# Substitutions in a minibinder against a cyanobacterial VWFA domain-containing protein

Target, a VWFA domain-containing protein from Cyanophyceae: MDILLEGGSVLRDRDYTLIIDSSQSMATIEKSKGKSRWDLIQESILAIASYCEQFDLDGITLYLFSDQFKRYENVTSDRIIYLFQHHQPSGKNRLSPVLKDATDHYFGRRATEQTKANGETIIIVTSGEIENPTDLRQIIIDAANQLSRDEELAIELIQVGSNADVTTFFQGLDHNLQSQGAKFDICNTITLSDLDSMSLTDVLLKAIVD

Starting binder: SEEARLEEYRQQFAYIQERFAERMERLFASGGPTEEDVELYQTAFELPVRFVARQFDAFLERVARQ

The predicted pose of the binder on its target:
Amino acid sequence: MDILLEGGSVLRDRDYTLIIDSSQSMATIEKSKGKSRWDLIQESILAIASYCEQFDLDGITLYLFSDQFKRYENVTSDRIIYLFQHHQPSGKNRLSPVLKDATDHYFGRRATEQTKANGETIIIVTSGEIENPTDLRQIIIDAANQLSRDEELAIELIQVGSNADVTTFFQGLDHNLQSQGAKFDICNTITLSDLDSMSLTDVLLKAIVD
Amino acid sequence: SEEARLEEYRQQFAYIQERFAERMERLFASGGPTEEDVELYQTAFELPVRFVARQFDAFLERVARQ
């Protein structure tokens, strides 16, 4: 018994991957909020994870990254709570290798027919203050060019903080990939504050359908 | 529709409550929770509820302005 908005059936029979930035930039205190970025994302991440696990009953894939990354498979929100209680942000923001691993992981599963019928959504929660941002764009383009359908793989970037250069870069990933050679436009961006005014169904649908 | 969105929020709250109840039931079945366990599972319930509640408040304010 699942009651979704009309059009939300694409959220079922779909895998979800959540990529969480734990770099030093996440220790930044947002003065208007009196909390670090790391602390501010906890509510949103737990809500997103709880929502996604309803559609991915085996659990979601979780990445925690800074200079290096760890991948956890078949994760529920309990594991994420534990990580927040036992981890402090530090190190460099090396998102590009993480996204490369996540997309390679999807394509590896596709090659052995182990993907869900409706594909996969990768949700990235990051300051966006990344090492080597040019690599990230190319990784997304390369992933898009391996797809058979637009909805097969979606990437949702959730920006933490208000760095204007990051906002501009992410908007380029959202709007301009096809002009740069991508077969499909698979990347969408929103800010952490946008989540306060959007239903989680709309957030996930926006990543898939435009 | 506004009715569909309200049902979506109801289901999100219900799911969070159901998972919390399952977690607490397991803890009591295993000999009762420690104070640390209770704090952990209060966080597992409280944080996602606060997030969904803020979205719901924003939704109600938008509807009321119409």

All structures and binding effects described here were predicted by computation, not measured in a laboratory.

## Gln12 to Phe, Ala21 to Leu, Tyr41 to Val

The starting binder, the first template, had no reliable modelled pose from which to read contacts. These substitutions appeared to improve predicted binding, and the variant became the template. Phe12, in binder helix 1, packed against target Ala47, Ser50, Tyr51 and Leu200, while Leu21 and Val41 made no consistent contact. An aromatic ring plausibly suited this largely nonpolar patch, although its contribution was not isolated.

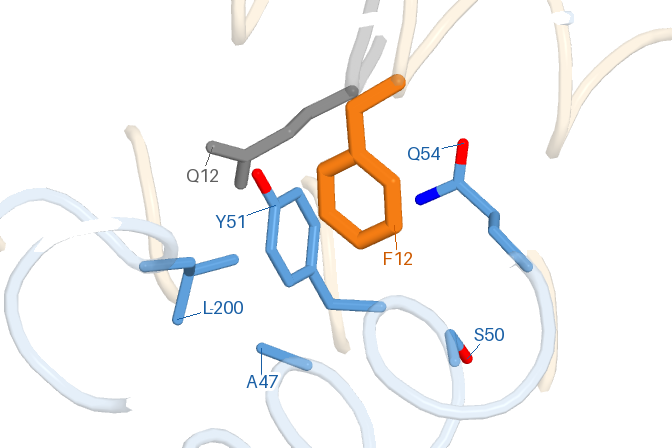
Gln12 to Phe near target Ala47, Ser50, Tyr51 and Leu200, with the old side chain gray, the new one orange and target residues blue. These views use one predicted model apiece and draw its polar contacts as dashes; the description keeps to bonds found in a majority of the models.

## Glu8 to Lys, Arg19 to Trp, Gln55 to Met

Binder Glu8 had hydrogen-bonded to target Leu200 and Thr201, and Arg19 had formed salt bridges with target Glu53 and Asp78. Gln55, in helix 2, had hydrogen-bonded to the backbone of target Leu195 and Met198. Under these substitutions, predicted affinity moved sharply downward. No reliable pose remained, perhaps because several polar anchors were removed together.

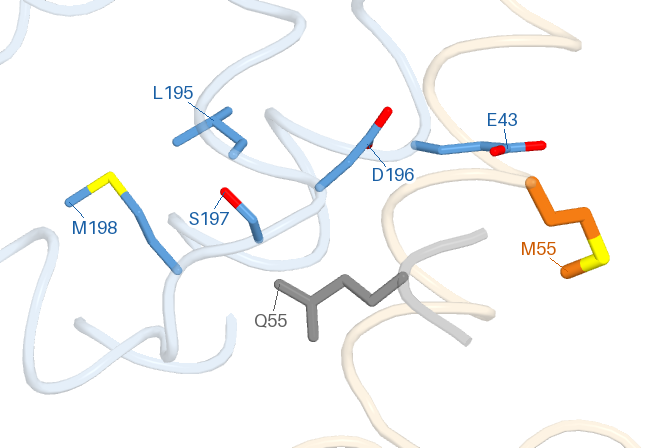
Gln55 to Met, overlaid on the template pose, near target Leu195, Asp196 and Met198.

## Ala14 to Leu, Ala44 to Gly, Gln55 to Met

Binder Ala14 had made no consistent contact, Ala44 had grazed target Ser77, Asp78 and Ile81, and Gln55 had bonded to the target backbone. In this variant, the binder's modelled hold was weaker. Leu14 stayed off the target, Gly44 only brushed Ile81, and Met55 packed against target Ser199. Methionine could not reproduce the amide's hydrogen bonds, and glycine may have loosened the helix.

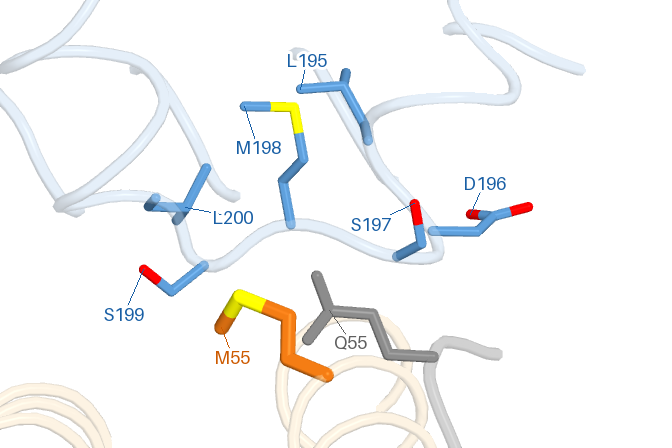
Gln55 to Met near target Leu195, Met198 and Ser199.

## Ile16 to Leu, Ala58 to Leu, Arg65 to Ala

Of these binder residues, only Ala58 had reached the target, lightly, at Asp196. When the substitutions were introduced, predicted binding improved greatly, and the variant became the template. Leu58 packed against Asp196, Leu16 grazed target Ser50, and binder Glu8 gained a hydrogen bond to target Ser199, although binder Arg50 lost its salt bridge to target Glu43. The longer side chain at 58 may have extended the interface, but credit could not be assigned to one substitution.

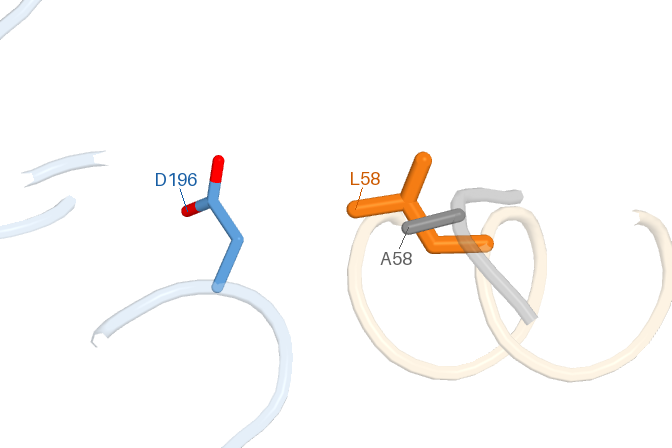
Ala58 to Leu beside target Asp196.

## Glu8 to Ser, Glu36 to Arg, Arg54 to Leu

Binder Glu8 had hydrogen-bonded to target Ser199, Leu200 and Thr201, and Glu36 had skimmed target Tyr82, Gln85 and His86. Binder Arg54 had paired with target Glu43 and Asp196. The substitutions appeared to impair predicted binding severely. The pose became uncertain, plausibly because serine lacked glutamate's reach and leucine offered no charge to the acidic pair.

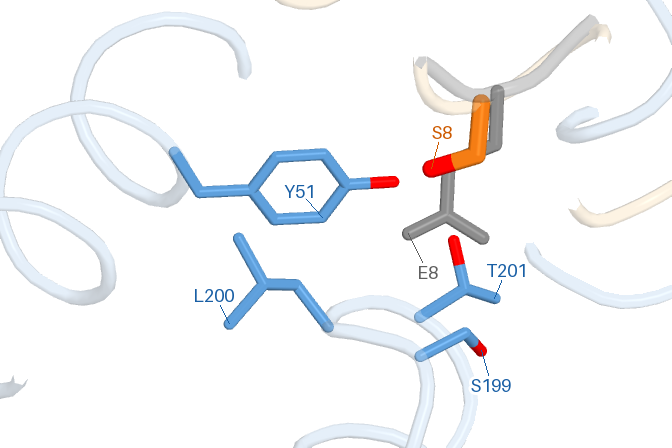
Glu8 to Ser, overlaid on the template pose, near target Tyr51, Ser199, Leu200 and Thr201.

## Gln11 to Ser, Leu40 to Asn

Binder Gln11 had hydrogen-bonded to the backbone of target Met1, and Leu40 had rested against target Ile81 and Tyr82. Under these substitutions, predicted affinity hardly moved, and the template was retained. Ser11 brushed target Leu4 and Gln54, while Asn40 kept the Ile81 contact. The lost interactions therefore seemed dispensable.

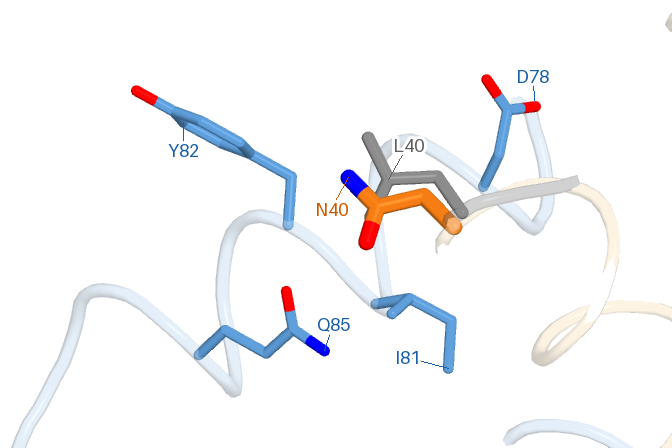
Leu40 to Asn near target Ile81 and Tyr82.

## Gln11 to Ser, Pro48 to Ala

Binder Gln11 had bonded to target Met1, and Pro48 had packed against target Leu46 and Ala47. In this variant, the modelled hold was much weaker. No dependable pose emerged. Losing the proline ring may have altered local packing or helix shape on this template, but the contacts did not establish a cause.

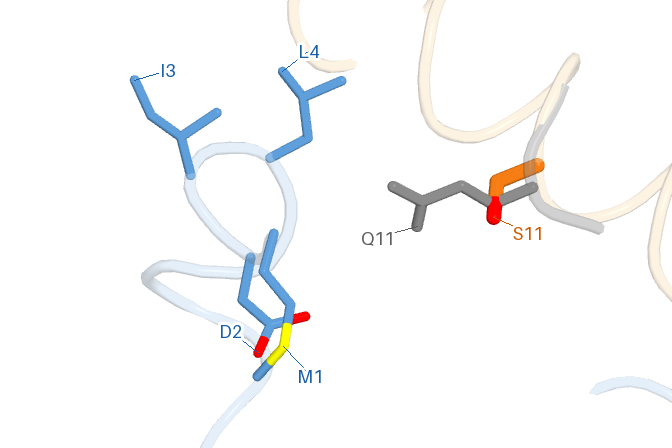
Gln11 to Ser near target Met1, Asp2, Ile3 and Leu4.

## Phe12 to Asn, Leu40 to Asn, Pro48 to Ala

Binder Phe12 had covered the patch around target Tyr51, Leu40 had met target Ile81 and Tyr82, and Pro48 had met target Leu46 and Ala47. When the substitutions entered the template, predicted binding declined steeply. The binder could not be placed reliably, probably because nonpolar surface was removed from both helices at once.

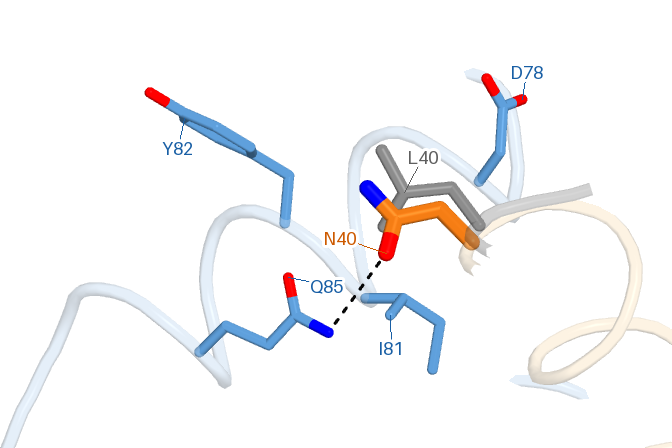
Leu40 to Asn near target Asp78, Ile81, Tyr82 and Gln85.

## Glu8 to Arg, Glu36 to Ile, Phe51 to Leu

Binder Glu8 had bonded to target residues 199 to 201, and Glu36 had made only glancing contacts. Phe51 had packed against target Glu43, Ser44, Ala47, Leu195 and Leu200. The substitutions appeared to impair predicted binding greatly. No pose was well defined. Arginine could not accept hydrogen bonds as glutamate had, and leucine may have underfilled the aromatic site.

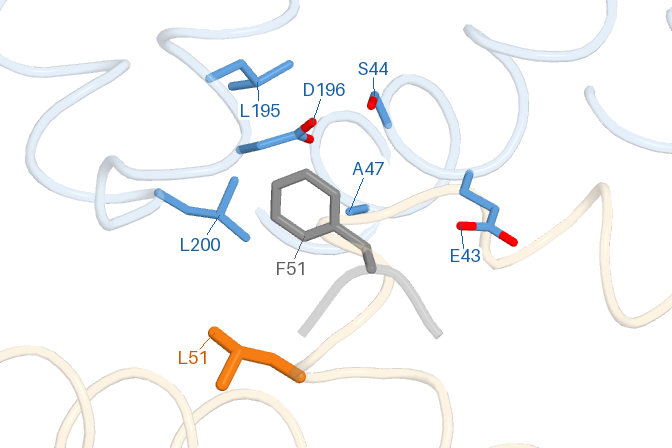
Phe51 to Leu, overlaid on the template pose, near target Ala47, Leu195 and Leu200.

## Gln11 to Ser, Arg62 to Glu

Binder Gln11 had bonded to target Met1, whereas Arg62 had made no lasting contact. Under these substitutions, predicted affinity moved upward, and the variant became the template. Ser11 grazed target Ile3, Glu62 stayed clear of the target, and some packing by binder Arg5, Glu7 and Glu8 was lost. The contacts did not explain the gain.

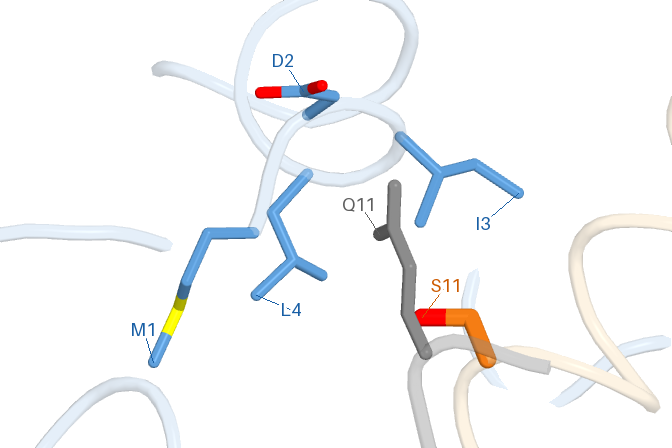
Gln11 to Ser near target Met1 and Ile3.

## Arg5 to Asn, Leu58 to Thr

Binder Arg5 had brushed target Ser197, and Leu58 had packed against target Asp196. In this variant, the modelled hold was far weaker. The pose was no longer reliable. Threonine, being short and β-branched, may have lost the packing and strained helix 2, although Asn5 could also have contributed.

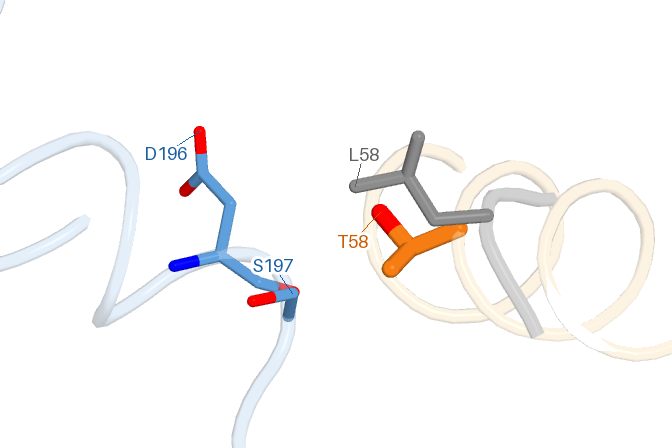
Leu58 to Thr, overlaid on the template pose, near target Asp196 and Ser197.

## Asp37 to Glu, Leu40 to Asn, Pro48 to Ala

Binder Asp37 had lacked consistent contacts, Leu40 had met target Ile81 and Tyr82, and Pro48 had met target Leu46 and Ala47. When the substitutions were introduced, predicted binding held about steady, and the template was retained. Asn40 packed against target Asp78 and Ile81, and Ala48 kept the Leu46 contact. New packing of binder Glu36 against target Tyr82, and Val41 against Asp78, may have compensated. Proline at 48 was thus not essential in every background.

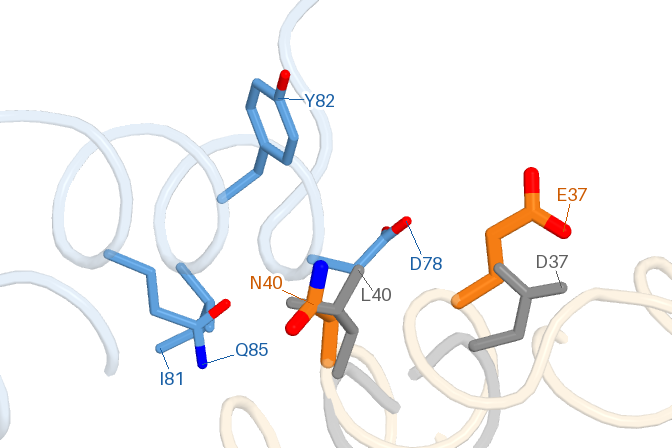
Leu40 to Asn and Asp37 to Glu near target Asp78, Ile81 and Tyr82.

## Glu25 to Ala, Leu40 to Asn, Phe56 to Glu

Of these binder residues, only Leu40 had consistently touched the target, at Ile81 and Tyr82. The substitutions appeared to have little effect on predicted binding, and the template was kept. Asn40 again met Ile81, while Ala25 and Glu56 remained outside the interface, which probably explained their tolerance.

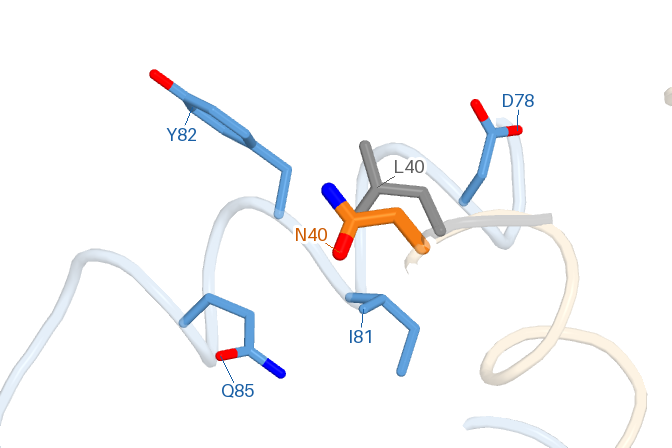
Leu40 to Asn beside target Ile81 and Tyr82.

## Ser11 to Ala, Leu47 to Asp

Binder Ser11 had grazed target Ile3, and Leu47 had packed against target Gln42, Glu43 and Leu46. Under these substitutions, predicted affinity fell sharply. No trustworthy pose was found. Aspartate was the likelier cause, since it would replace nonpolar packing with a negative charge beside Glu43.

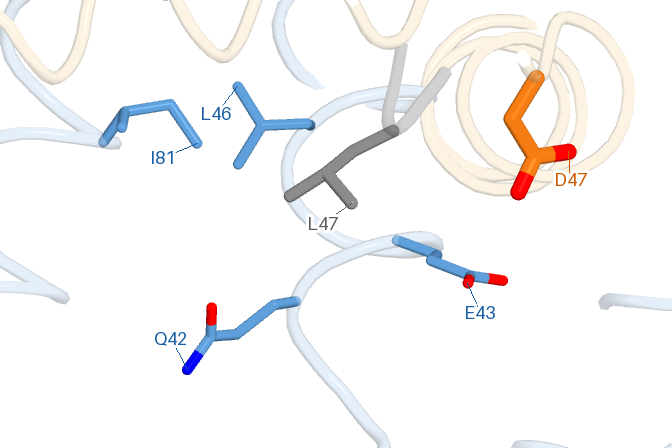
Leu47 to Asp, overlaid on the template pose, near target Gln42, Glu43 and Leu46.

## Leu40 to Lys, Pro48 to Glu

Binder Leu40 had lain against target Ile81 and Tyr82, and Pro48 against target Leu46 and Ala47. In this variant, the modelled hold was much weaker. Lys40 kept only Tyr82, while Glu48 touched Leu46 and hydrogen-bonded to target Ser50 and Ser77. Binder Leu47 lost target Gln42, and Phe51 lost target Leu195. The new bonds probably did not repay the cost of burying charge and disturbing neighboring packing.

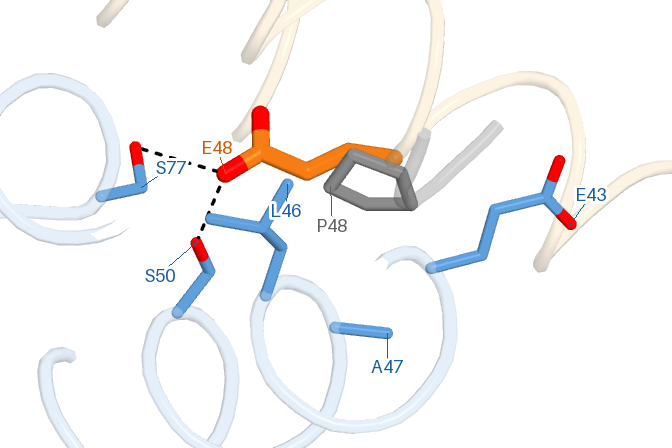
Pro48 to Glu near target Leu46, Ala47, Ser50 and Ser77.

## Ser11 to Gln, Phe12 to Asn

Binder Ser11 had brushed target Ile3, and Phe12 had packed against target Ala47, Ser50, Tyr51 and Leu200. When the substitutions were introduced into the template, predicted binding declined. Gln11 made no consistent contact, Asn12 retained only Tyr51, and binder Glu8 lost its hydrogen bond to that tyrosine. The small amide probably left the nonpolar patch poorly covered.

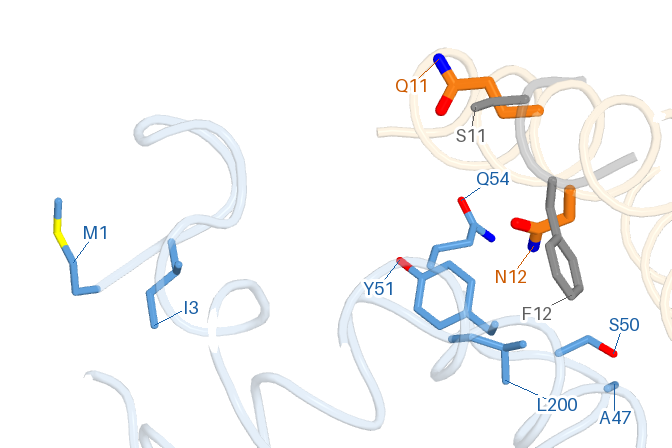
Phe12 to Asn and Ser11 to Gln near target Ile3, Ala47, Tyr51 and Leu200.

## Final design and the target's preferences

The best design was the Gln11 to Ser, Arg62 to Glu variant, which also carried Phe12, Leu16, Leu21, Val41, Leu58 and Ala65. It had a confidently modelled interface and far better predicted binding than the start.

Final binder: SEEARLEEYRSFFAYLQERFLERMERLFASGGPTEEDVELVQTAFELPVRFVARQFDLFLEEVAAQ

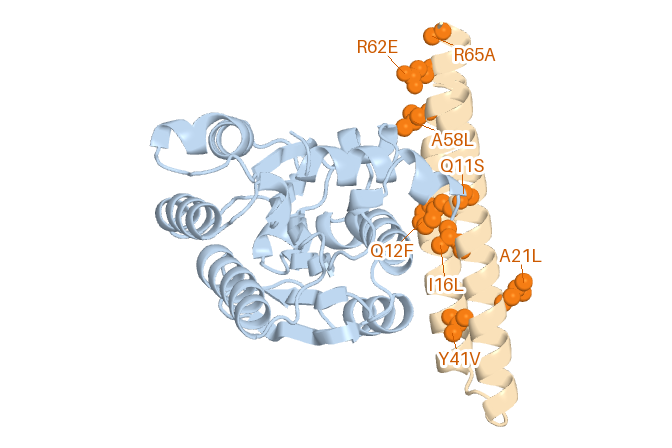
The final complex, with the target pale blue, the binder pale orange and side chains differing from the start as orange spheres.

Although no substitution was tested alone, the predictions favored a nonpolar center: aromatic rings at binder positions 12 and 51 over target Ala47 and Leu200, with Leu47 and a compact, uncharged residue at 48 against target Leu46. Binder Leu58 extended the packing to target Asp196.

Around this center, they favored matched polar groups. Binder Glu8 bonded to target Tyr51, Ser199 and Thr201, and Gln55 to the backbone of target Leu195 and Met198. Binder Arg54 paired with target Glu43 and Asp196, while target Glu53 and Asp78 were met by Arg23, with Tyr15 also bonding to Glu53.

Binder position 40 accepted leucine or asparagine, and positions 25, 37 and 56 seemed permissive. The predictions disfavored variants that placed acids at 47 or 48, shrank the side chains at 12, 51 or 58, or replaced Glu8, Arg54 or Gln55.